Q: What is the target here, and where does the binder sit on it? These are the two chains.
Target sequence: MEYMIDDRELNASIFIDFVNKVWQGNYDLDKTQIALSKTINLTAYDNDKLIGCLRILSDGYYFGTITELLVLPQYQKQGVGSKLLQLAKDNTPTMLYFGSQPTVEQFYEKNGCQKSLQSYIIKKER
Starting binder sequence: SKYTVAQVMMTRFMNVDMGEEEYLADIALYKKMLAETTDPEDREFLEQAIANSERQLRTFREGHQ

Folding the sequences together gives this model.
Amino acid sequence: MEYMIDDRELNASIFIDFVNKVWQGNYDLDKTQIALSKTINLTAYDNDKLIGCLRILSDGYYFGTITELLVLPQYQKQGVGSKLLQLAKDNTPTMLYFGSQPTVEQFYEKNGCQKSLQSYIIKKER
Amino acid sequence: SKYTVAQVMMTRFMNVDMGEEEYLADIALYKKMLAETTDPEDREFLEQAIANSERQLRTFREGHQ
């Protein structure tokens, strides 16, 4: 398993193939490429296969968030998410504020994250 | 139910530490929410979330045999 910090070889085609295995959708190639250029992309590979990704969106000073933290189903429960999260902690330029899915809050707490304020969403379709 | 559909939508972006028990719990939760939800867009999303969770569970099981 190989991990990359600020992966410069991650492109929209590779990322779209990856996210379709987590949540199937119709992702725009050009808009994905722009989105990847705005984040620090941490990646996990099994040989040449992208199997995990954590994306940091940060202004470098005031605020940052984890926009995505995804691991392919067949690689779940093998320490990939924990490693990506640790790399994010060690390499983030700012504090990171983000939400947890309902069923795995203890994962974040065991990995040194703290509960914060309740969040809200303004819905918008892509 | 304890969670809103908006909270479930975040599973598209945050999906880690999932195993058989977590997938099954999510599927059960989403089915319960679907039975209580009348909004057509929310119902459509919950149906997608159930199908996606079932697919991921099958892939998880195949990868951990």
């Amino acid at each position: 398993m190989e991990y990359m910090i600020d992966d410069r070889e991650l492109n929209a085609s590779i990322f779209i193939d990856f996210v379709n295995k987590v949540w199937q959708g119709n992702y725009d190639l050009d808009k994905t490429q722009i989105a990847l250029s705005k984040t620090i992309n941490l990646t996990a590979y099994d040989n040449d296969k992208l199997i995990g990704c954590l994306r940091i969106l940060s202004d470098g000073y005031y605020f940052g968030t984890i926009t995505e933290l995804l691991v392919l189903p067949q690689y779940q429960k093998q320490g990939v998410g924990s490693k990506l999260l640790q790399l994010a902690k060690d390499n983030t330029p700012t504090m990171l504020y983000f939400g947890s899915q309902p069923t795995v809050e203890q994962f974040y707490e065991k990995n040194g994250c703290q509960k914060s304020l309740q969040s809200y969403i303004i819905k918008k379709e892509r | 139910s304890k969670y809103t559909v908006a909270q479930v939508m975040m599973t598209r972006f945050m999906n880690v530490d999932m195993g058989e028990e977590e997938y099954l719990a999510d599927i059960a939760l989403y089915k319960k929410m679907l039975a209580e939800t009348t909004d057509p867009e929310d119902r459509e999303f919950l149906e997608q979330a159930i199908a996606n969770s079932e697919r991921q569970l099958r892939t998880f099981r195949e990868g951990h045999q």

A: The target is an N-acetyltransferase domain, a fold whose relatives move an acetyl group from acetyl-CoA to a substrate. The binder is a 65-residue minibinder. Everything said here about structure or outcome comes from a prediction model, not from measurement, and real binding may differ.

The site has three parts. One is an exposed strand, target Ile66 to Val71. Beside it lies a patch around target Val22, Trp23 and Pro73. Loops at target Phe98 to Val104 complete it, and target Lys77, Lys123 and Arg126 add positive charge. In the starting model, the binder's loop at Met14 to Met18 runs along the strand, its first helix faces the loops, and its third helix covers Trp23 and Pro73.

Q: Start with Phe60Trp, near the end of the binder's third helix. How does that mutant do?

A: It scores below the baseline, so Phe60 stays. Phe60 packs against target Pro73, Gln76 and Lys77. Trp60 keeps Pro73 and Gln76 but loses Lys77, and the backbone hydrogen bond from binder Asp17 to Lys77 goes too. The larger ring system probably fits this edge less well.

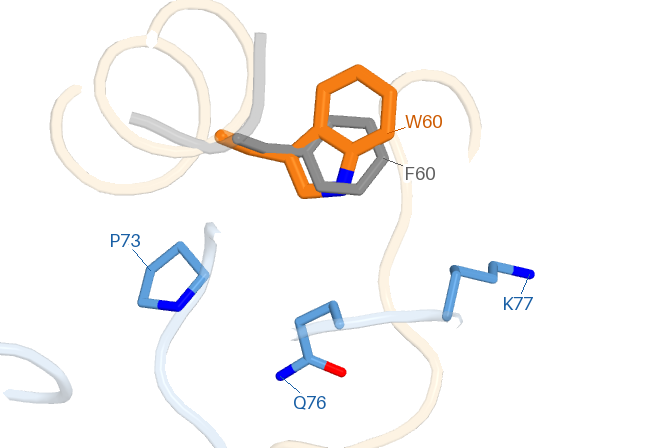
Close-up of Phe60Trp with target Pro73, Gln76 and Lys77; the old side chain is gray, the new one orange and the target's residues blue. Throughout, dashed lines are the polar contacts of just the one model drawn; the text counts only contacts that most of the models share.

Q: Next is Met14Ser/Asn15Leu/Asn52Glu, two neighbors in the strand-facing loop and one residue in the third helix.

A: This triple mutant scores below the baseline and is set aside. Met14 lies over target Ile66, Glu68, Leu69 and Tyr108, whereas Ser14 reaches only Gln101. Leu15 keeps the backbone pairing with target Leu69 and Val71 but gives up the side-chain hydrogen bond to Gln76. Glu52 trades a hydrogen bond to the backbone of Val22 for one to the backbone of Gln24. A small polar serine is a likely handicap on this mostly nonpolar surface, though the three substitutions can't be separated.

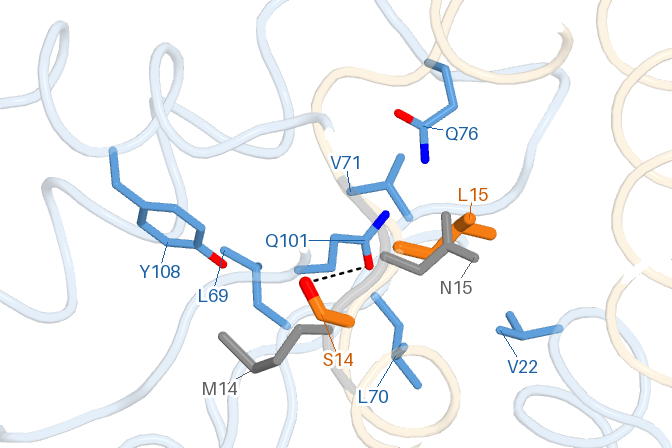
Close-up of Met14Ser and Asn15Leu, with target residues including Val22, Leu69, Gln76, Gln101 and Tyr108.

Q: What about Met14Phe on its own, in that same loop?

A: Phe14 scores above the baseline and is carried forward. The contacts don't clearly explain why. Phe14 still packs on target Ile66 and Glu68, but the contacts with Leu69 and Tyr108 and the backbone hydrogen bond to Gln101 are gone, as is binder Met9's contact with Lys123. One inference is that a broad aromatic face suits the nonpolar part of the strand.

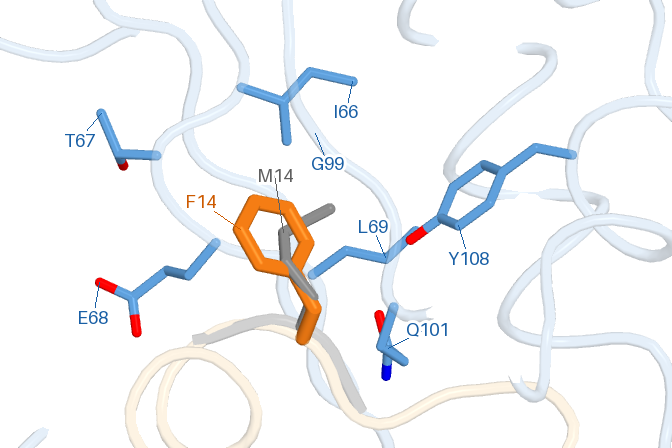
Close-up of Met14Phe, with target residues including Ile66, Glu68, Leu69, Gln101 and Tyr108.

Q: With Phe14 in the baseline, the next substitution is Phe45Tyr, in the middle of the third helix.

A: The tyrosine mutant scores below the baseline, and Phe45 remains. Both side chains pack on target Trp23. The model even gains contacts elsewhere, from binder Met9 to Lys123 and from Phe14 to Phe98, so the contact picture doesn't account for the drop. The added hydroxyl may be unwelcome in a ring-on-ring contact.

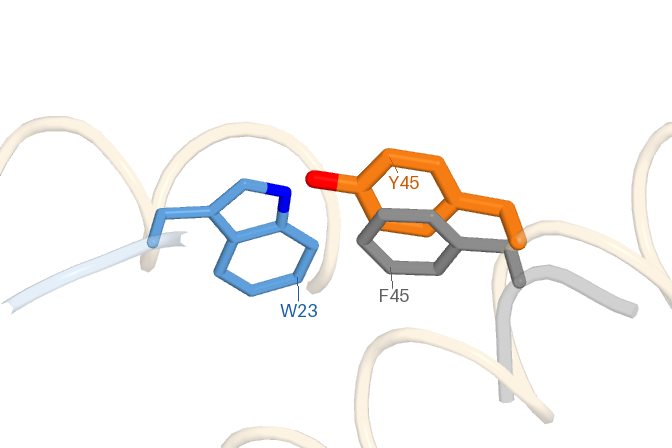
Close-up of Phe45Tyr beside target Trp23.

Q: Then comes Tyr23Lys/Gln48Glu/Arg55Met, with one residue in the second helix and two in the third.

A: Scoring above the baseline, this mutant replaces it, and all three substitutions are kept. Position 23 has little contact with the target before or after. Glu48 now packs on target Trp23 and hydrogen-bonds to it, where Gln48 made only slight contact. Arg55 gives up a hydrogen bond to the backbone of Lys21, and Met55 packs on Val22 instead, a plausible match of nonpolar surfaces.

Elsewhere, Phe14 gains Thr67 and Phe98, and Asn15 hydrogen-bonds to Gln76 through its side chain. Asn52 loses its bond to the backbone of Val22. The gain belongs to the set, since no single substitution is tested alone.

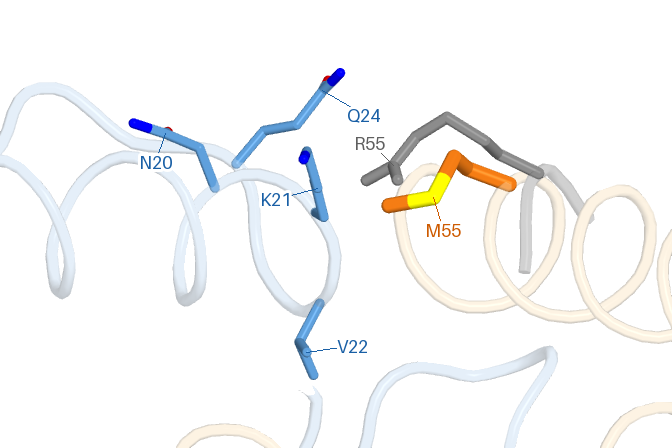
Close-up of Arg55Met with target Asn20, Lys21, Val22 and Gln24.

Q: Now Phe14Tyr/Asn15Tyr/Met18Leu, all in the strand-facing loop.

A: That combination scores far below the baseline and is dropped. Tyr14 hydrogen-bonds to the backbone of target Ile66 but loses Leu69, Phe98 and Ser100. Tyr15 keeps Val22 and the pairing with Leu69 and Val71, yet loses both hydrogen bonds to Gln76, one from the backbone and one from the side chain. Leu18 keeps the contacts Met18 had. Losing the bonds to Gln76 is a likely part of the cost, but the shares of positions 14 and 15 remain unknown.

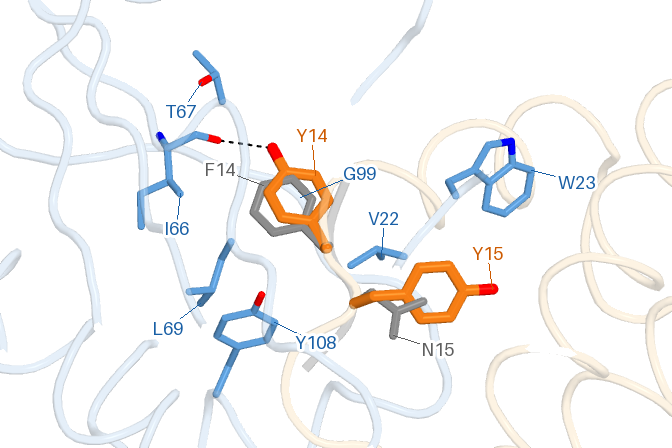
Close-up of Phe14Tyr and Asn15Tyr, with target residues including Val22, Ile66, Thr67 and Leu69.

Q: How does Tyr3Phe/Thr11Asn/Phe13Trp fare? The first is near the start of the chain, the others in the first helix.

A: The mutant scores below the baseline, which stays unchanged. Phe3 packs on target Pro102 just as Tyr3 does, and Trp13 keeps both the contact with Glu68 and the backbone pairing with Leu69. The visible change is at position 11, where Asn11 gains a hydrogen bond to Gln101 but leaves Trp23. That lost contact may matter, although the contacts don't settle which substitution hurts.

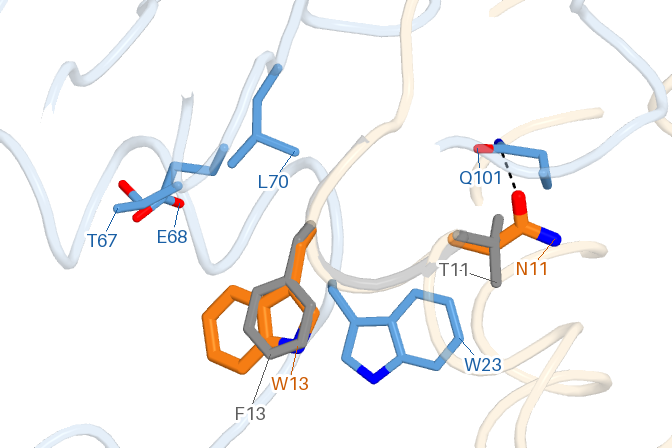
Close-up of Phe13Trp and Thr11Asn, with target residues including Trp23, Glu68 and Gln101.

Q: And Arg12Val/Phe45Met, which pairs a first-helix residue with the one in the middle of the third?

A: This one scores far below the baseline, so Arg12 and Phe45 both stay. Val12 still packs on target Trp23 and removes a positive charge from near Arg126, which might have been expected to help. Met45, however, has no lasting contact with the target, while Phe45 packs on Trp23. Phe14 also loses Leu69 and Phe98. The missing aromatic contact at Trp23 is a reasonable suspect, not a proven one.

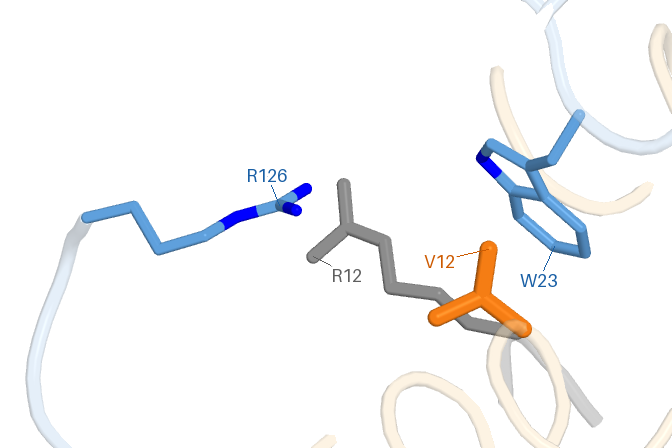
Close-up of Arg12Val with target Trp23 and Arg126.

Q: Next, Met18Gln/Phe45Asn/Phe60Glu, one in the loop and two in the third helix.

A: The result scores below the baseline, and none of the three is kept. Gln18 holds the same contacts as Met18, with target Gln76 and Val104. Asn45 exchanges packing on Trp23 for a hydrogen bond to Arg126. Glu60 loses Lys77 and touches Pro73 only lightly, and the salt bridge between binder Asp17 and Lys77 disappears. Polar side chains probably replace poorly the nonpolar contacts that the two phenylalanines make.

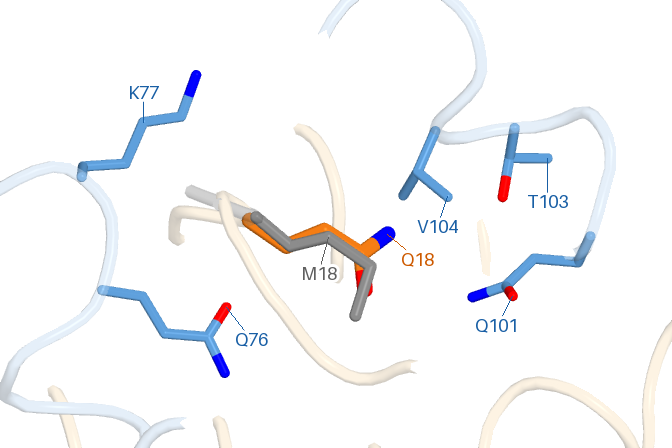
Close-up of Met18Gln, with target residues including Gln76, Lys77 and Val104.

Q: What happens with Asn15Gln/Asn52His/Met55Tyr, one loop residue and two in the third helix?

A: It scores below the baseline and goes no further. Gln15 adds a contact with target Leu70 and keeps its backbone bonds, but its side chain no longer hydrogen-bonds to Gln76. His52 gains a hydrogen bond to Trp23, while Tyr55 loses Val22. Phe14 also drops Thr67, Leu69 and Phe98. The longer side chain at 15 may simply be the wrong length for Gln76, but the blame can't be divided among the three.

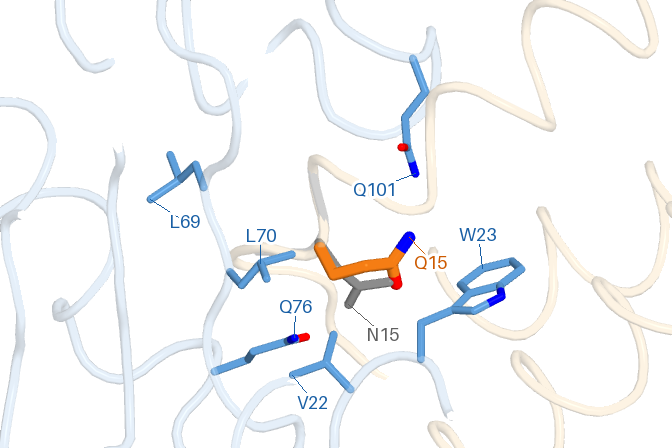
Close-up of Asn15Gln, with target residues including Val22, Leu69, Leu70 and Gln76.

Q: Phe14Leu is a single substitution in the loop. Where does it land?

A: Below the baseline, so Phe14 holds its place. Leu14 keeps target Glu68 and Leu69 and gains a backbone hydrogen bond to Gln101, but it loses Ile66, Thr67, Phe98 and Ser100. A smaller side chain without a ring likely covers too little of this surface.

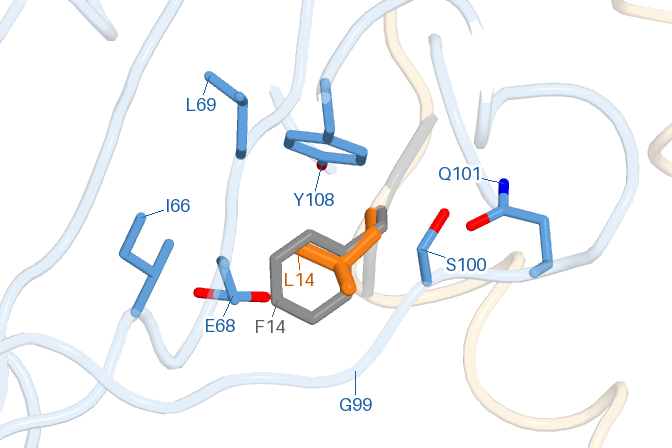
Close-up of Phe14Leu, with target residues including Ile66, Glu68, Leu69, Ser100 and Gln101.

Q: Consider Phe13Leu/Asp17Asn, at the end of the first helix and in the loop.

A: The double mutant scores below the baseline and is discarded. Leu13 keeps the contact with target Glu68 and the backbone pairing with Leu69. Asn17 still packs on Lys77 and Phe107, but without its negative charge it can't form the salt bridges Asp17 makes with Lys77 and Lys110. That loss is the clearest candidate, though Leu13 may contribute.

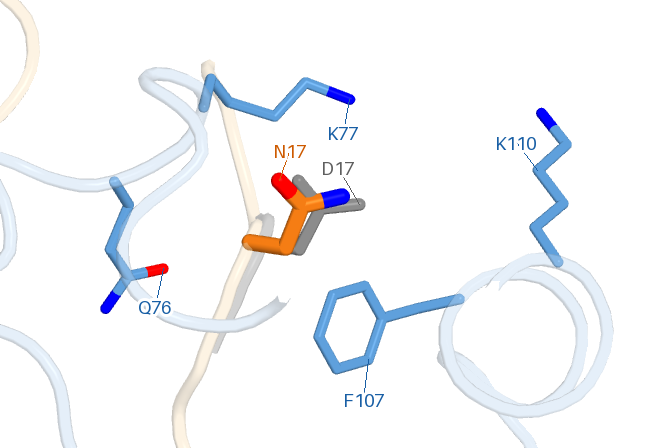
Close-up of Asp17Asn with target Gln76, Lys77, Phe107 and Lys110.

Q: Then Val8Thr/Asn15Leu/Phe60Ser, spread over the first helix, the loop and the third helix.

A: This mutant scores far below the baseline, which is unchanged. Position 8 hardly meets the target either way. Leu15 gains target Leu70 but again loses the side-chain hydrogen bond to Gln76. Ser60 keeps Pro73 and loses Lys77, while nearby Thr59 loses Gln74 and His64 its bond to the backbone of Gln76. Serine's small size probably weakens this end of the helix, with the share of each substitution unresolved.

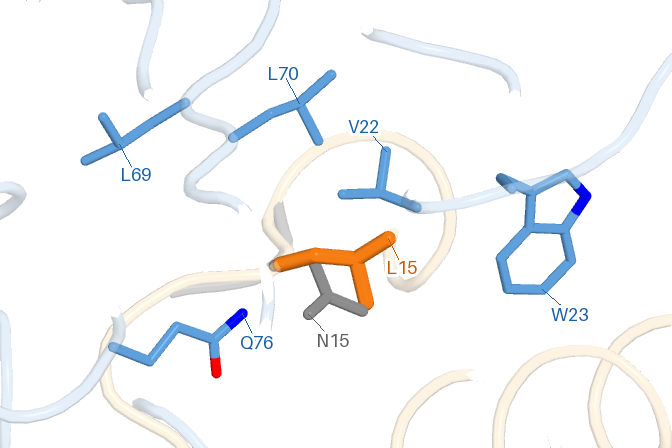
Close-up of Asn15Leu, with target residues including Val22, Leu69, Leu70 and Gln76.

Q: How about Phe13Leu/Lys23Thr/Asp42Asn, one substitution in each helix?

A: It scores far below the baseline, and all three are rejected. Leu13 again keeps the contacts of Phe13, and position 23 has little to lose. Asn42 replaces a salt bridge to target Lys123 with an uncharged hydrogen bond. Asp17 also loses its salt bridge to Lys77, and Phe60 its contact with that lysine. Weaker charge pairing is a fair inference, but it can't be pinned on one substitution.

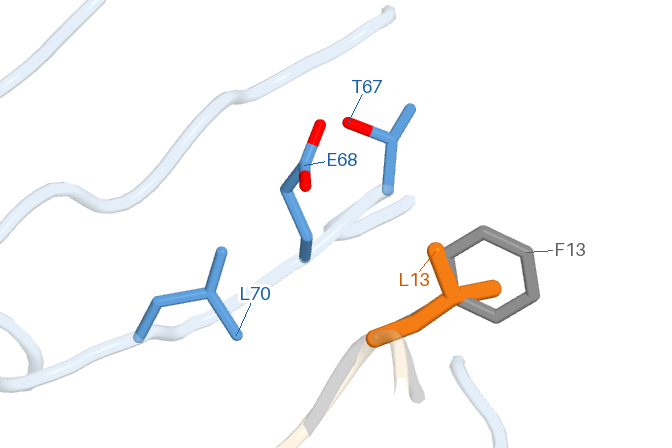
Close-up of Phe13Leu with target Thr67, Glu68 and Leu70.

Q: Asn15Phe comes next, alone in the loop.

A: Phe15 scores below the baseline, so Asn15 is retained. The phenylalanine still packs on target Val22, and the backbone pairing with Leu69 and Val71 survives. Both hydrogen bonds to Gln76 vanish, and Phe14 loses Thr67. A nonpolar ring can't replace the polar contact that asparagine's side chain makes with Gln76, which probably counts against it.

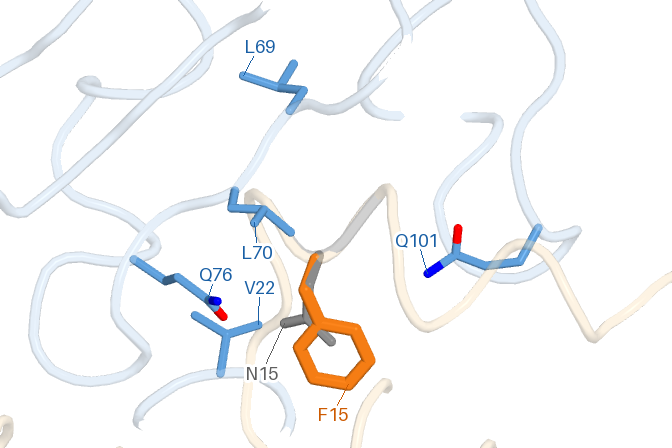
Close-up of Asn15Phe, with target residues including Val22, Leu69, Leu70 and Gln76.

Q: And Met10Phe/Gly63Ala, in the first helix and near the end of the third?

A: The pair scores above the baseline, and both substitutions are adopted. Phe10 keeps target Ser100 and Gln101 and adds Gly99. Ala63 packs on Gln74, which Gly63 only grazes. His64 loses a hydrogen bond to the backbone of Gln76, but binder Glu41 no longer sits near the like-charged Glu125. Extra nonpolar surface at both positions may explain the gain, whose split between them is unknown.

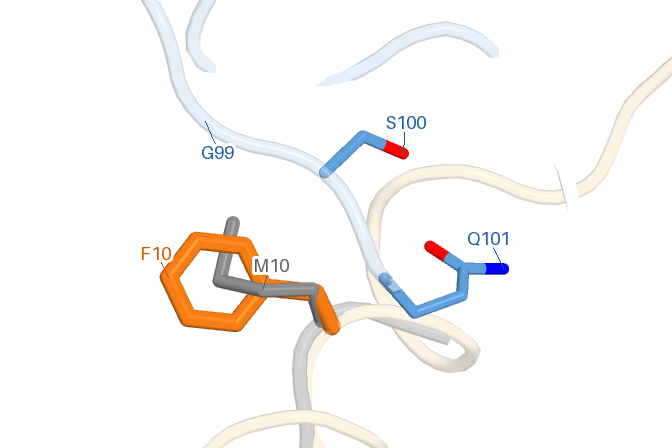
Close-up of Met10Phe with target Gly99, Ser100 and Gln101.

Q: Which design is best overall, and how far has it come?

A: The best is this last baseline, carrying Met10Phe, Met14Phe, Tyr23Lys, Gln48Glu, Arg55Met and Gly63Ala. It scores far above the starting design, and its interface is predicted with confidence.
Final binder sequence: SKYTVAQVMFTRFFNVDMGEEEKLADIALYKKMLAETTDPEDREFLEEAIANSEMQLRTFREAHQ

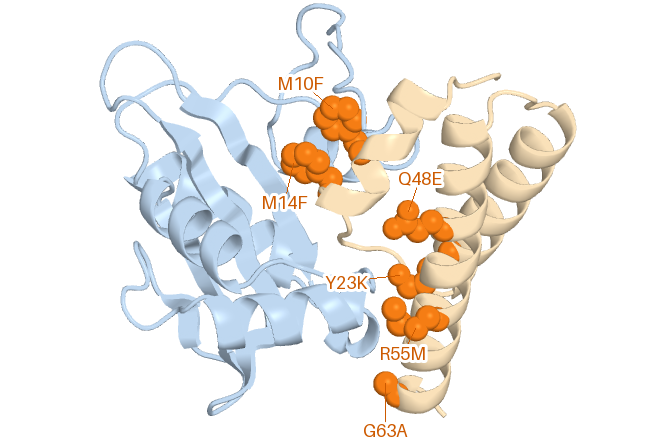
The whole final complex, with the target pale blue, the binder pale orange and the side chains that differ from the start shown as orange spheres.

Q: What, then, does this target want from a binder?

A: The predictions favor an aromatic, nonpolar side chain at binder position 14, over the strand and Phe98. Phenylalanine scores above methionine there, and leucine alone scores below phenylalanine. Serine and tyrosine appear only in losing combinations.

Position 15 favors asparagine, which bonds to target Gln76 while its backbone pairs with the strand. Phenylalanine alone scores below it, as do the mixed mutants with leucine, tyrosine or glutamine. Keeping the backbone pairing is not enough.

Phenylalanine is also favored at position 45, against Trp23, and at position 60, beside Pro73 and Lys77. Tyrosine at 45 and tryptophan at 60 each score below it alone, and the smaller or polar replacements do so in company.

Acids at positions 17 and 42 suit the target's lysines, though their neutral versions are tested only alongside other changes. Glu48 and Met55 near Trp23 and Val22, and Phe10 and Ala63 against the loops and Gln74, look useful, but each arrives in a winning group and has no separate proof.

What to avoid is polar or undersized side chains where the phenylalanines pack, and the loss of negative charge facing the lysines. A preserved contact is no guarantee either: Phe45Tyr still packs on Trp23 and scores lower.